Fitting a nanobody to an ASCH domain

How can one binder suit a surface where oily side chains, which favor burial, lie among arginines and lysines, which need water or polar partners? That is the problem at this site on an ASCH domain-containing protein from Paeniclostridium sordellii. Every structure and outcome here is computed, and none is a laboratory measurement.

Target: MKHIMHLKNDYFNLIDKNLKSIELRIYDQKRRLISVGDNIEFVNSLDAKTSILVEVTNIEIFRSFKDLIEHTDKKLLGWAHLSEDTILDKLREIYSIDDENKFGVVKITFKKIER

Starting nanobody: QVQLQESGGGLVQPGGSLRLSCAASGDLSGLIDMGWYRQSPGKQRELVATITSNGIALHVYSVKGRFTISRENAKNAWYLQMNSLKPEDTGVYYCHAMLYRDRRSWGQGTQVTVSS

Here is the predicted structure of the unmutated complex.
Amino acid sequence: MKHIMHLKNDYFNLIDKNLKSIELRIYDQKRRLISVGDNIEFVNSLDAKTSILVEVTNIEIFRSFKDLIEHTDKKLLGWAHLSEDTILDKLREIYSIDDENKFGVVKITFKKIER
Amino acid sequence: QVQLQESGGGLVQPGGSLRLSCAASGDLSGLIDMGWYRQSPGKQRELVATITSNGIALHVYSVKGRFTISRENAKNAWYLQMNSLKPEDTGVYYCHAMLYRDRRSWGQGTQVTVSS
Repeated sequence: MKHIMHLKNDYFNLIDKNLKSIELRIYDQKRRLISVGDNIEFVNSLDAKTSILVEVTNIEIFRSFKDLIEHTDKKLLGWAHLSEDTILDKLREIYSIDDENKFGVVKITFKKIER
Repeated sequence: QVQLQESGGGLVQPGGSLRLSCAASGDLSGLIDMGWYRQSPGKQRELVATITSNGIALHVYSVKGRFTISRENAKNAWYLQMNSLKPEDTGVYYCHAMLYRDRRSWGQGTQVTVSS
């Protein structure tokens, strides 16, 4: 099964350079449809004509982004240079605490599909 | 409409085990996943475990290795086996089903108390 997800240009480029291999999201109904072995097409939000195809290798759920970050290598998220507190502040700007509590959160591990 | 009924809660000592059951009735068309949430005193309801409509089981990190979600397709039922229970597992456990278009159904809740 193939899923389409959008990424900001900076994170898109990190995947392209094989520097980011983990994505995090609210575990909403769309993310609940993603299984190990599925494909994700990451579309660059800056340029919708560019995309990267990846294969899902692991899925893990957490009650909160705090718990997720505590159990994740920040480098693989693309945030090697940020403290956990700074990362959590950035996530609060993107995702509401209500959605986090309502749905939980998901850590998606993937590998790029090369031609 | 989906109706969910939990059973199996109770009082248990730390280190003990309980098995929660959820029986579903009604129209399960468009089912995405089913699972368990819990609410501890003074806290928000939080996700514990899910199992997808195709049988993929996932557990939040804090219960991984201690809790096991499972389902019985023939009975439209799913279960939460809870082993090595700790006082922090105390709370009301809610059976949950998620269907398409953000439709969510909840059971009435079953109390789990881990006494020490």

Numbering runs sequentially along each chain, without an antibody scheme. Each mutant is compared with the parent sequence, the best design so far, and all mutations are in the binder.

If we put tryptophan in place of His59, valine in place of Tyr100 and histidine in place of Asp102, do we lose affinity? Prediction: Yes, it falls sharply. In the parent, His59 grazes target Ile61, Tyr100 grazes target Gln29 and Leu33, and Asp102 hydrogen-bonds through its backbone to Gln29. The mutant has no reliable pose, and no single mutation can be blamed.

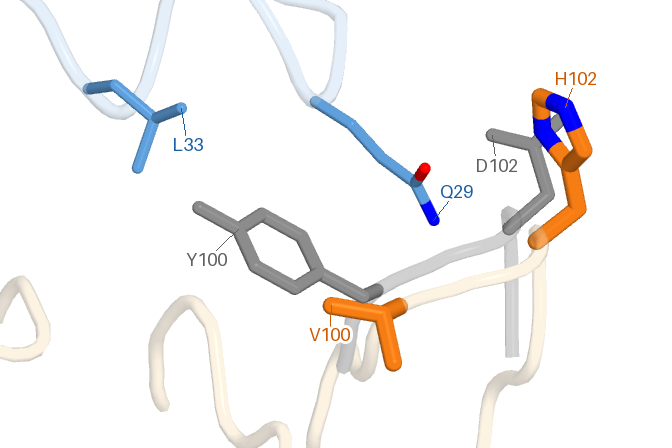
Histidine in place of Asp102 and valine in place of Tyr100 near target Gln29 and Leu33, with old side chains gray, new ones orange and target residues blue. Dashes in these pictures mark polar contacts in a single prediction; the description keeps to bonds found in a majority of the models.

Does the mutant with glutamine in place of Asp33 and methionine in place of His59 hold on more tightly? Prediction: Seemingly not; its grip loosens greatly, and its position becomes uncertain. Neutral glutamine cannot keep the salt bridge from Asp33, in CDR1, to target Arg32, though the other mutation may also matter.

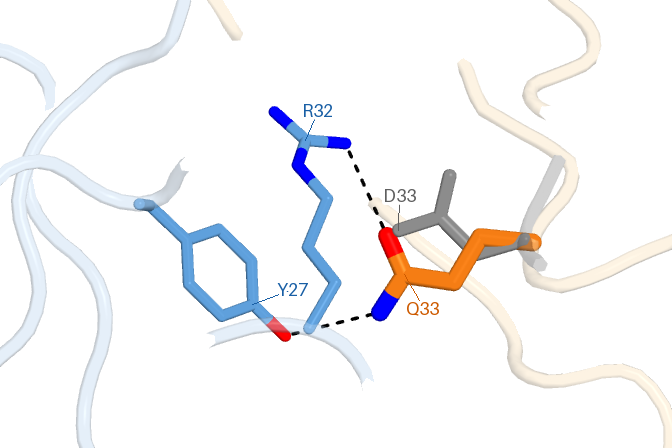
Glutamine in place of Asp33, with target Tyr27 and Arg32.

Does valine in place of Ile32 give the target a stronger partner? Prediction: No, a much weaker one, with no dependable pose. Ile32, in CDR1, rests against Gln29, Arg32 and Leu33 on a target helix. Valine is a carbon shorter and may underfill that space.

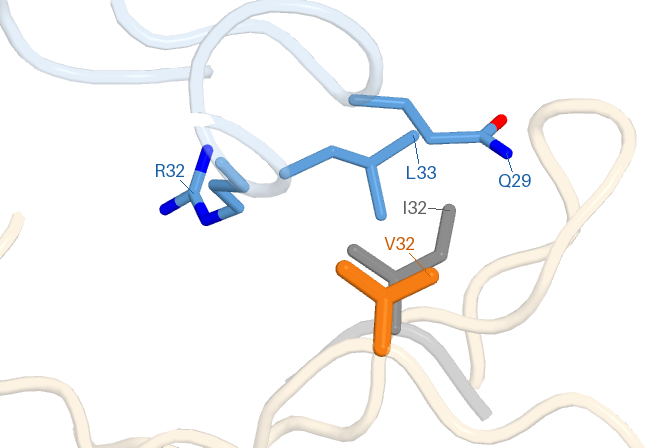
Valine in place of Ile32, with target Gln29, Arg32 and Leu33.

A quick check on leucine in place of Ile32: gain, loss or wash? Prediction: A large loss, again without a settled pose. Leucine matches isoleucine in size but branches farther out, so this helix contact seems to depend on shape as well as oiliness.

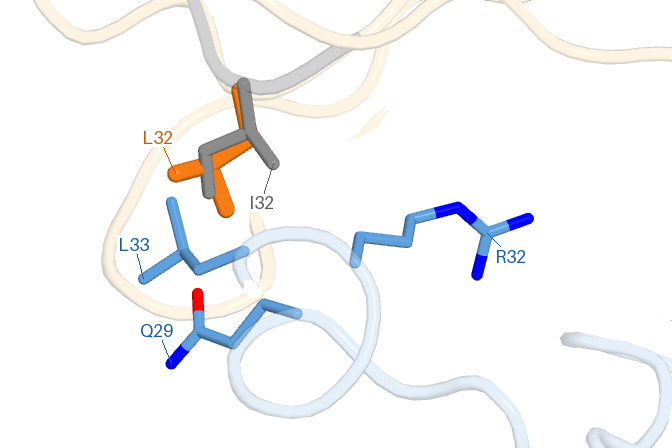
Leucine in place of Ile32, with target Gln29, Arg32 and Leu33.

Does aspartate in place of Thr52 leave binding unchanged? Prediction: No, it drops steeply, and no clear pose emerges. Thr52, in CDR2, only brushes target Arg32. An acid might seem suited to that neighbor, and the contacts leave the loss unexplained.

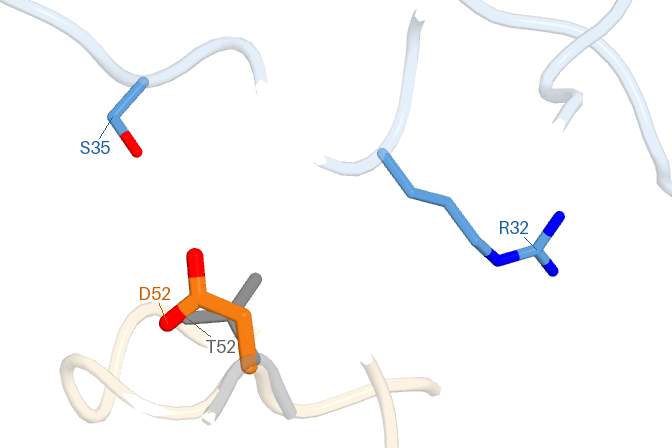
Aspartate in place of Thr52, overlaid on the parent's pose, with target Arg32 and Ser35.

If we put asparagine in place of Ile32, glutamate in place of Tyr100 and glutamine in place of Asp102, do we lose affinity? Prediction: Yes, a great deal, along with any trustworthy pose. All three positions face target Gln29. Polar asparagine may be a poor substitute for isoleucine's packing, but its effect is not isolated.

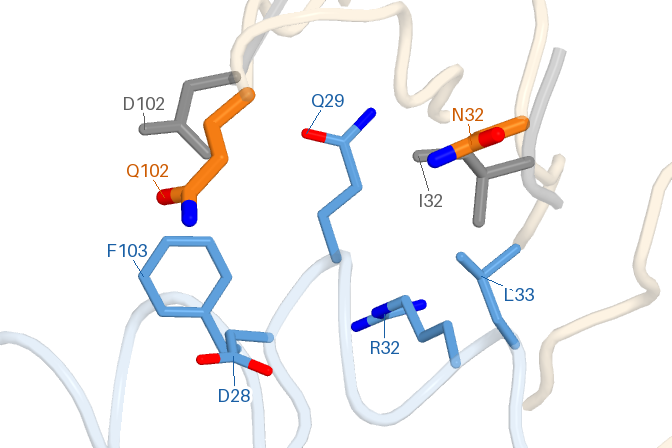
Asparagine in place of Ile32 and glutamine in place of Asp102, with target Gln29, Arg32 and Leu33.

Does the mutant with valine in place of Thr52, tryptophan in place of Leu58 and glutamine in place of Tyr100 hold on more tightly? Prediction: Seemingly not; it is far looser and lacks a convincing pose. Leu58, in CDR2, lies against the target's strand residues Ile59 and Ile61. Tryptophan could crowd them, though either other mutation could contribute.

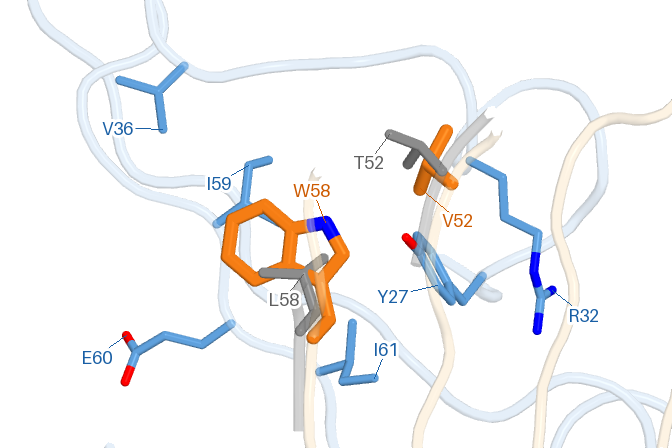
Tryptophan in place of Leu58 and valine in place of Thr52, with target Arg32, Ile59 and Ile61.

Do tyrosine in place of Thr52, threonine in place of Leu58 and leucine in place of Arg104 make a stronger partner? Prediction: No, a far weaker one, whose placement is unresolved. Threonine offers the target's isoleucines less oily surface, and leucine cannot reproduce Arg104's hydrogen bond to the backbone of target Lys102. The causes cannot be separated.

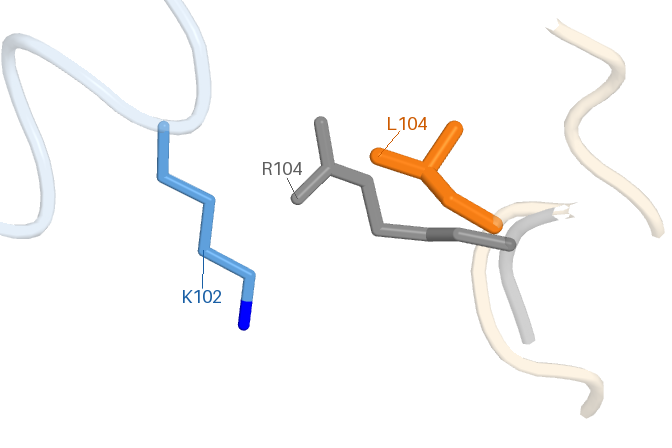
Leucine in place of Arg104, overlaid on the parent's pose, with target Lys102.

Proline in place of Leu58: gain, loss or wash? Prediction: A heavy loss, with no reliable pose. Proline lacks leucine's reach toward target Ile59 and Ile61, and its ring may also distort the binder's backbone.

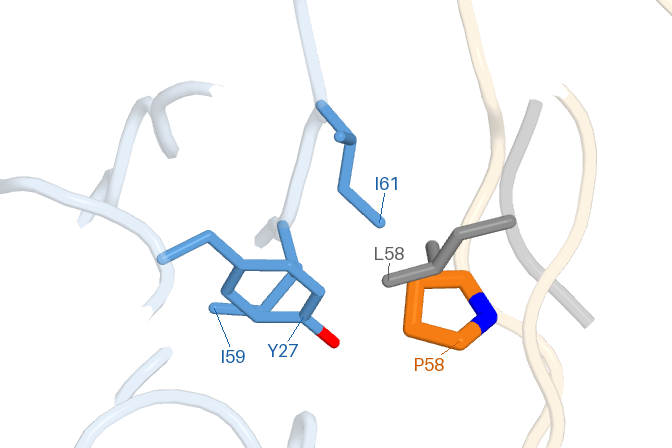
Proline in place of Leu58, with target Tyr27, Ile59 and Ile61.

Do glutamine in place of Asp33 and isoleucine in place of Leu58 leave binding unchanged? Prediction: No, it falls a long way, and the pose is uncertain. The mutant both gives up the charge pairing with target Arg32 and reshapes the side chain facing target Ile59 and Ile61. Either could matter.

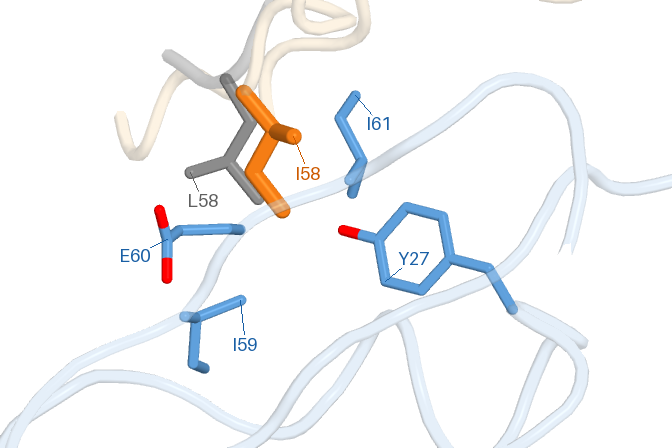
Isoleucine in place of Leu58, overlaid on the parent's pose, with target Ile59 and Ile61.

If we put lysine in place of Tyr100, do we lose affinity? Prediction: No, we gain it. In CDR3, tyrosine skims target Gln29 and Leu33, while lysine skims only Gln29. No new contact explains the gain, although flexible, charged lysine may suit the edge of the interface. This mutant becomes the parent sequence.

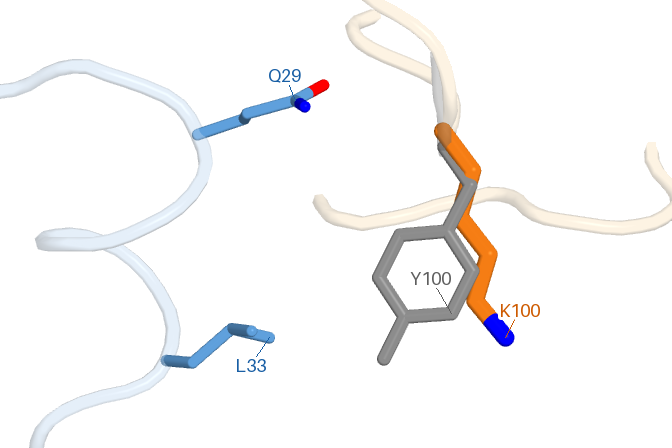
Lysine in place of Tyr100, with target Gln29 and Leu33.

Does the mutant with threonine in place of Met98 hold on more tightly? Prediction: Seemingly not; its grip loosens. Methionine, in CDR3, spans target Gln29, Arg32 and Phe103, whereas threonine reaches only Arg32. Binder Arg104 also ends up near that like-charged arginine. A long, flexible nonpolar side chain seems to fill this spot better.

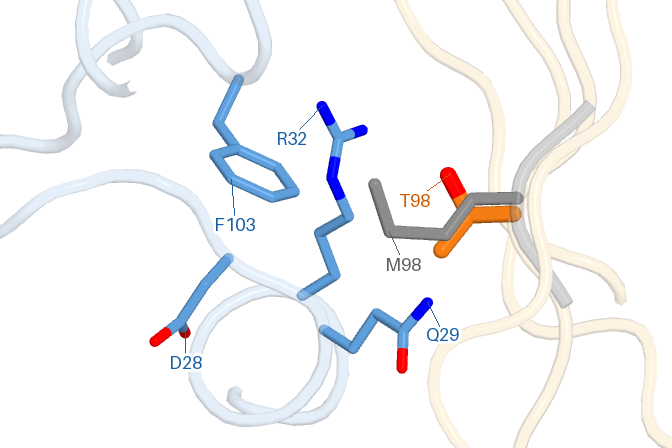
Threonine in place of Met98, with target Gln29, Arg32 and Phe103.

Do serine in place of Asp33 and valine in place of Ile56 make a stronger partner? Prediction: Yes, a stronger one. Serine replaces the salt bridge to target Arg32 with a hydrogen bond, so a charge is evidently not essential there. Valine, like isoleucine, just brushes target Ser35. Elsewhere, binder Thr50 settles against target Tyr27 and binder Asp102 gains a hydrogen bond to target Gln29, while binder Gln44 and Arg104 lose their hold on target Asn101 and Lys102, respectively. The mutations share the credit, and both enter the parent sequence.

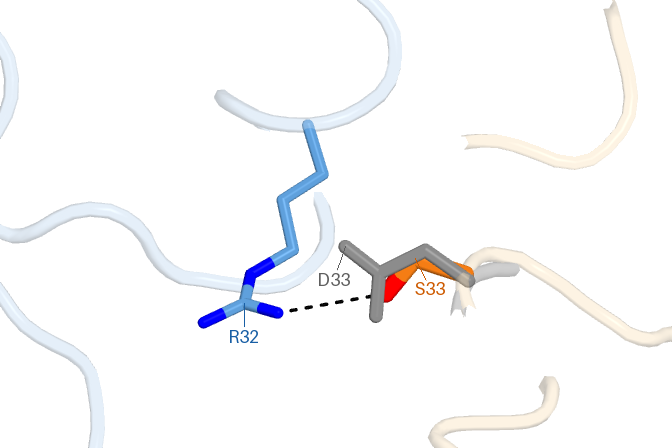
Serine in place of Asp33, with target Arg32.

Tyrosine in place of Ser33, tyrosine in place of Leu58 and serine in place of Leu99: gain, loss or wash? Prediction: A large loss, without a credible pose. Bulky rings may disturb Ser33's bond to target Arg32 and Leu58's packing. Leu99 bonds to target Gln29 through its backbone, which serine could in principle still do. Individual effects remain unknown.

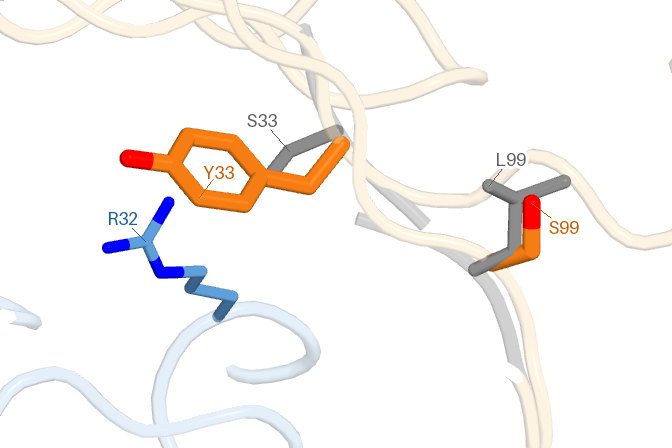
Tyrosine in place of Ser33 and serine in place of Leu99, overlaid on the parent's pose, with target Arg32.

Does glutamine in place of Asp102 leave binding unchanged? Prediction: No, it goes far down, and no firm pose remains. Asp102 hydrogen-bonds to target Gln29. Glutamine can form such bonds too, so aspartate's shorter length or negative charge probably matters.

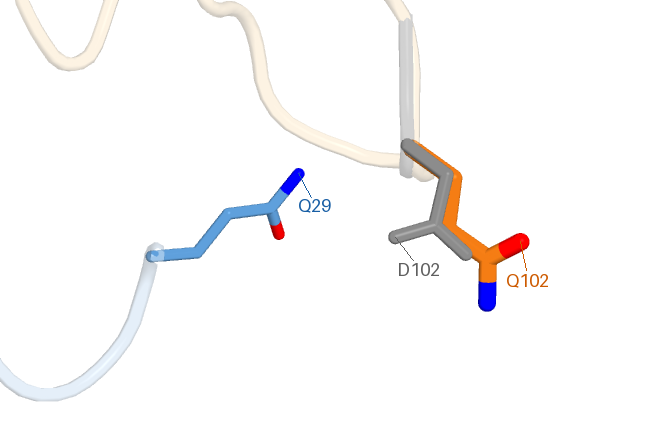
Glutamine in place of Asp102, overlaid on the parent's pose, with target Gln29.

If we put valine in place of Met34, alanine in place of Arg103 and asparagine in place of Arg104, do we lose affinity? Prediction: No, we gain it. Binder positions 34 and 103 make no lasting target contact before or after. Arg104 sits near the like charge of target Lys102, which neutral asparagine only grazes. Relieved repulsion is plausible, though no mutation is isolated. Binder Gln44 regains target Asn101, and the backbone bond to target Gln29 passes from binder Leu99 to Asp102, which loses its other bond there. All three mutations are carried forward.

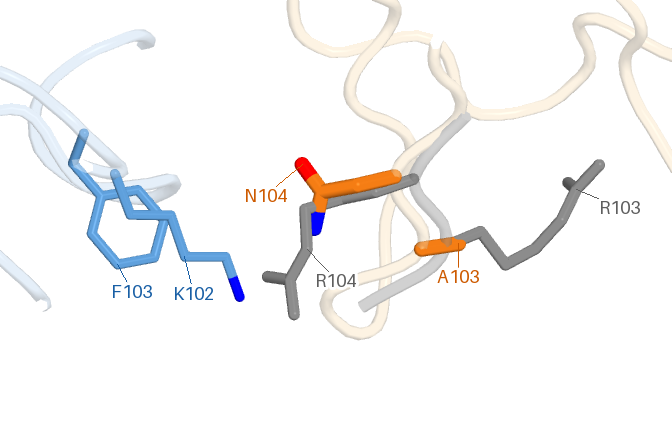
Asparagine in place of Arg104 and alanine in place of Arg103, with target Lys102 and Phe103.

Does the mutant with isoleucine in place of Leu58 hold on more tightly? Prediction: Seemingly not; its grip is far weaker. Isoleucine keeps target Ile61 but loses target Ile59, despite a new hydrogen bond from binder Gln44 to target Asn101. Leucine's shape seems necessary to span both isoleucines.

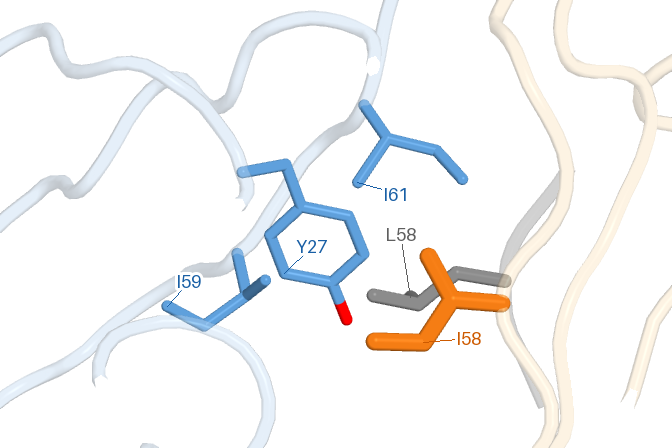
Isoleucine in place of Leu58, with target Tyr27, Ile59 and Ile61.

The best design overall carries Ser33, Val34, Val56, Lys100, Ala103 and Asn104. It is predicted to bind far better than the start, with a confidently modelled interface.

Final nanobody: QVQLQESGGGLVQPGGSLRLSCAASGDLSGLISVGWYRQSPGKQRELVATITSNGVALHVYSVKGRFTISRENAKNAWYLQMNSLKPEDTGVYYCHAMLKRDANSWGQGTQVTVSS

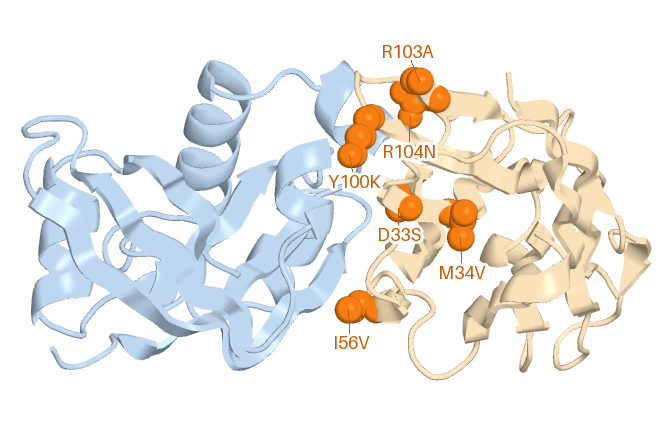
The whole final complex, target pale blue and binder pale orange, with side chains that differ from the start as orange spheres.

What does this target want? The predictions favor closely fitted nonpolar side chains on the binder: isoleucine at 32 against target Gln29 and Leu33, leucine at 58 across target Ile59 and Ile61, and methionine at 98 reaching target Phe103. They also favor a small hydrogen-bonding residue at 33 and threonine at 52 beside target Arg32, aspartate at 102 and lysine at 100 near target Gln29, and perhaps a neutral polar residue at 104 beside target Lys102.

Untested framework positions carry much of the remaining modelled interface. Binder Tyr37 hydrogen-bonds to target Arg32 and Lys102, and binder Glu46 forms a salt bridge with target Arg63. Binder Leu47, Val60 and Tyr61 cover the strand bearing target Ile61 and Phe62.

The predictions argue against shortening Met98, placing aspartate at 52, replacing Asp102 with glutamine, or treating leucine and isoleucine as interchangeable at 32 and 58.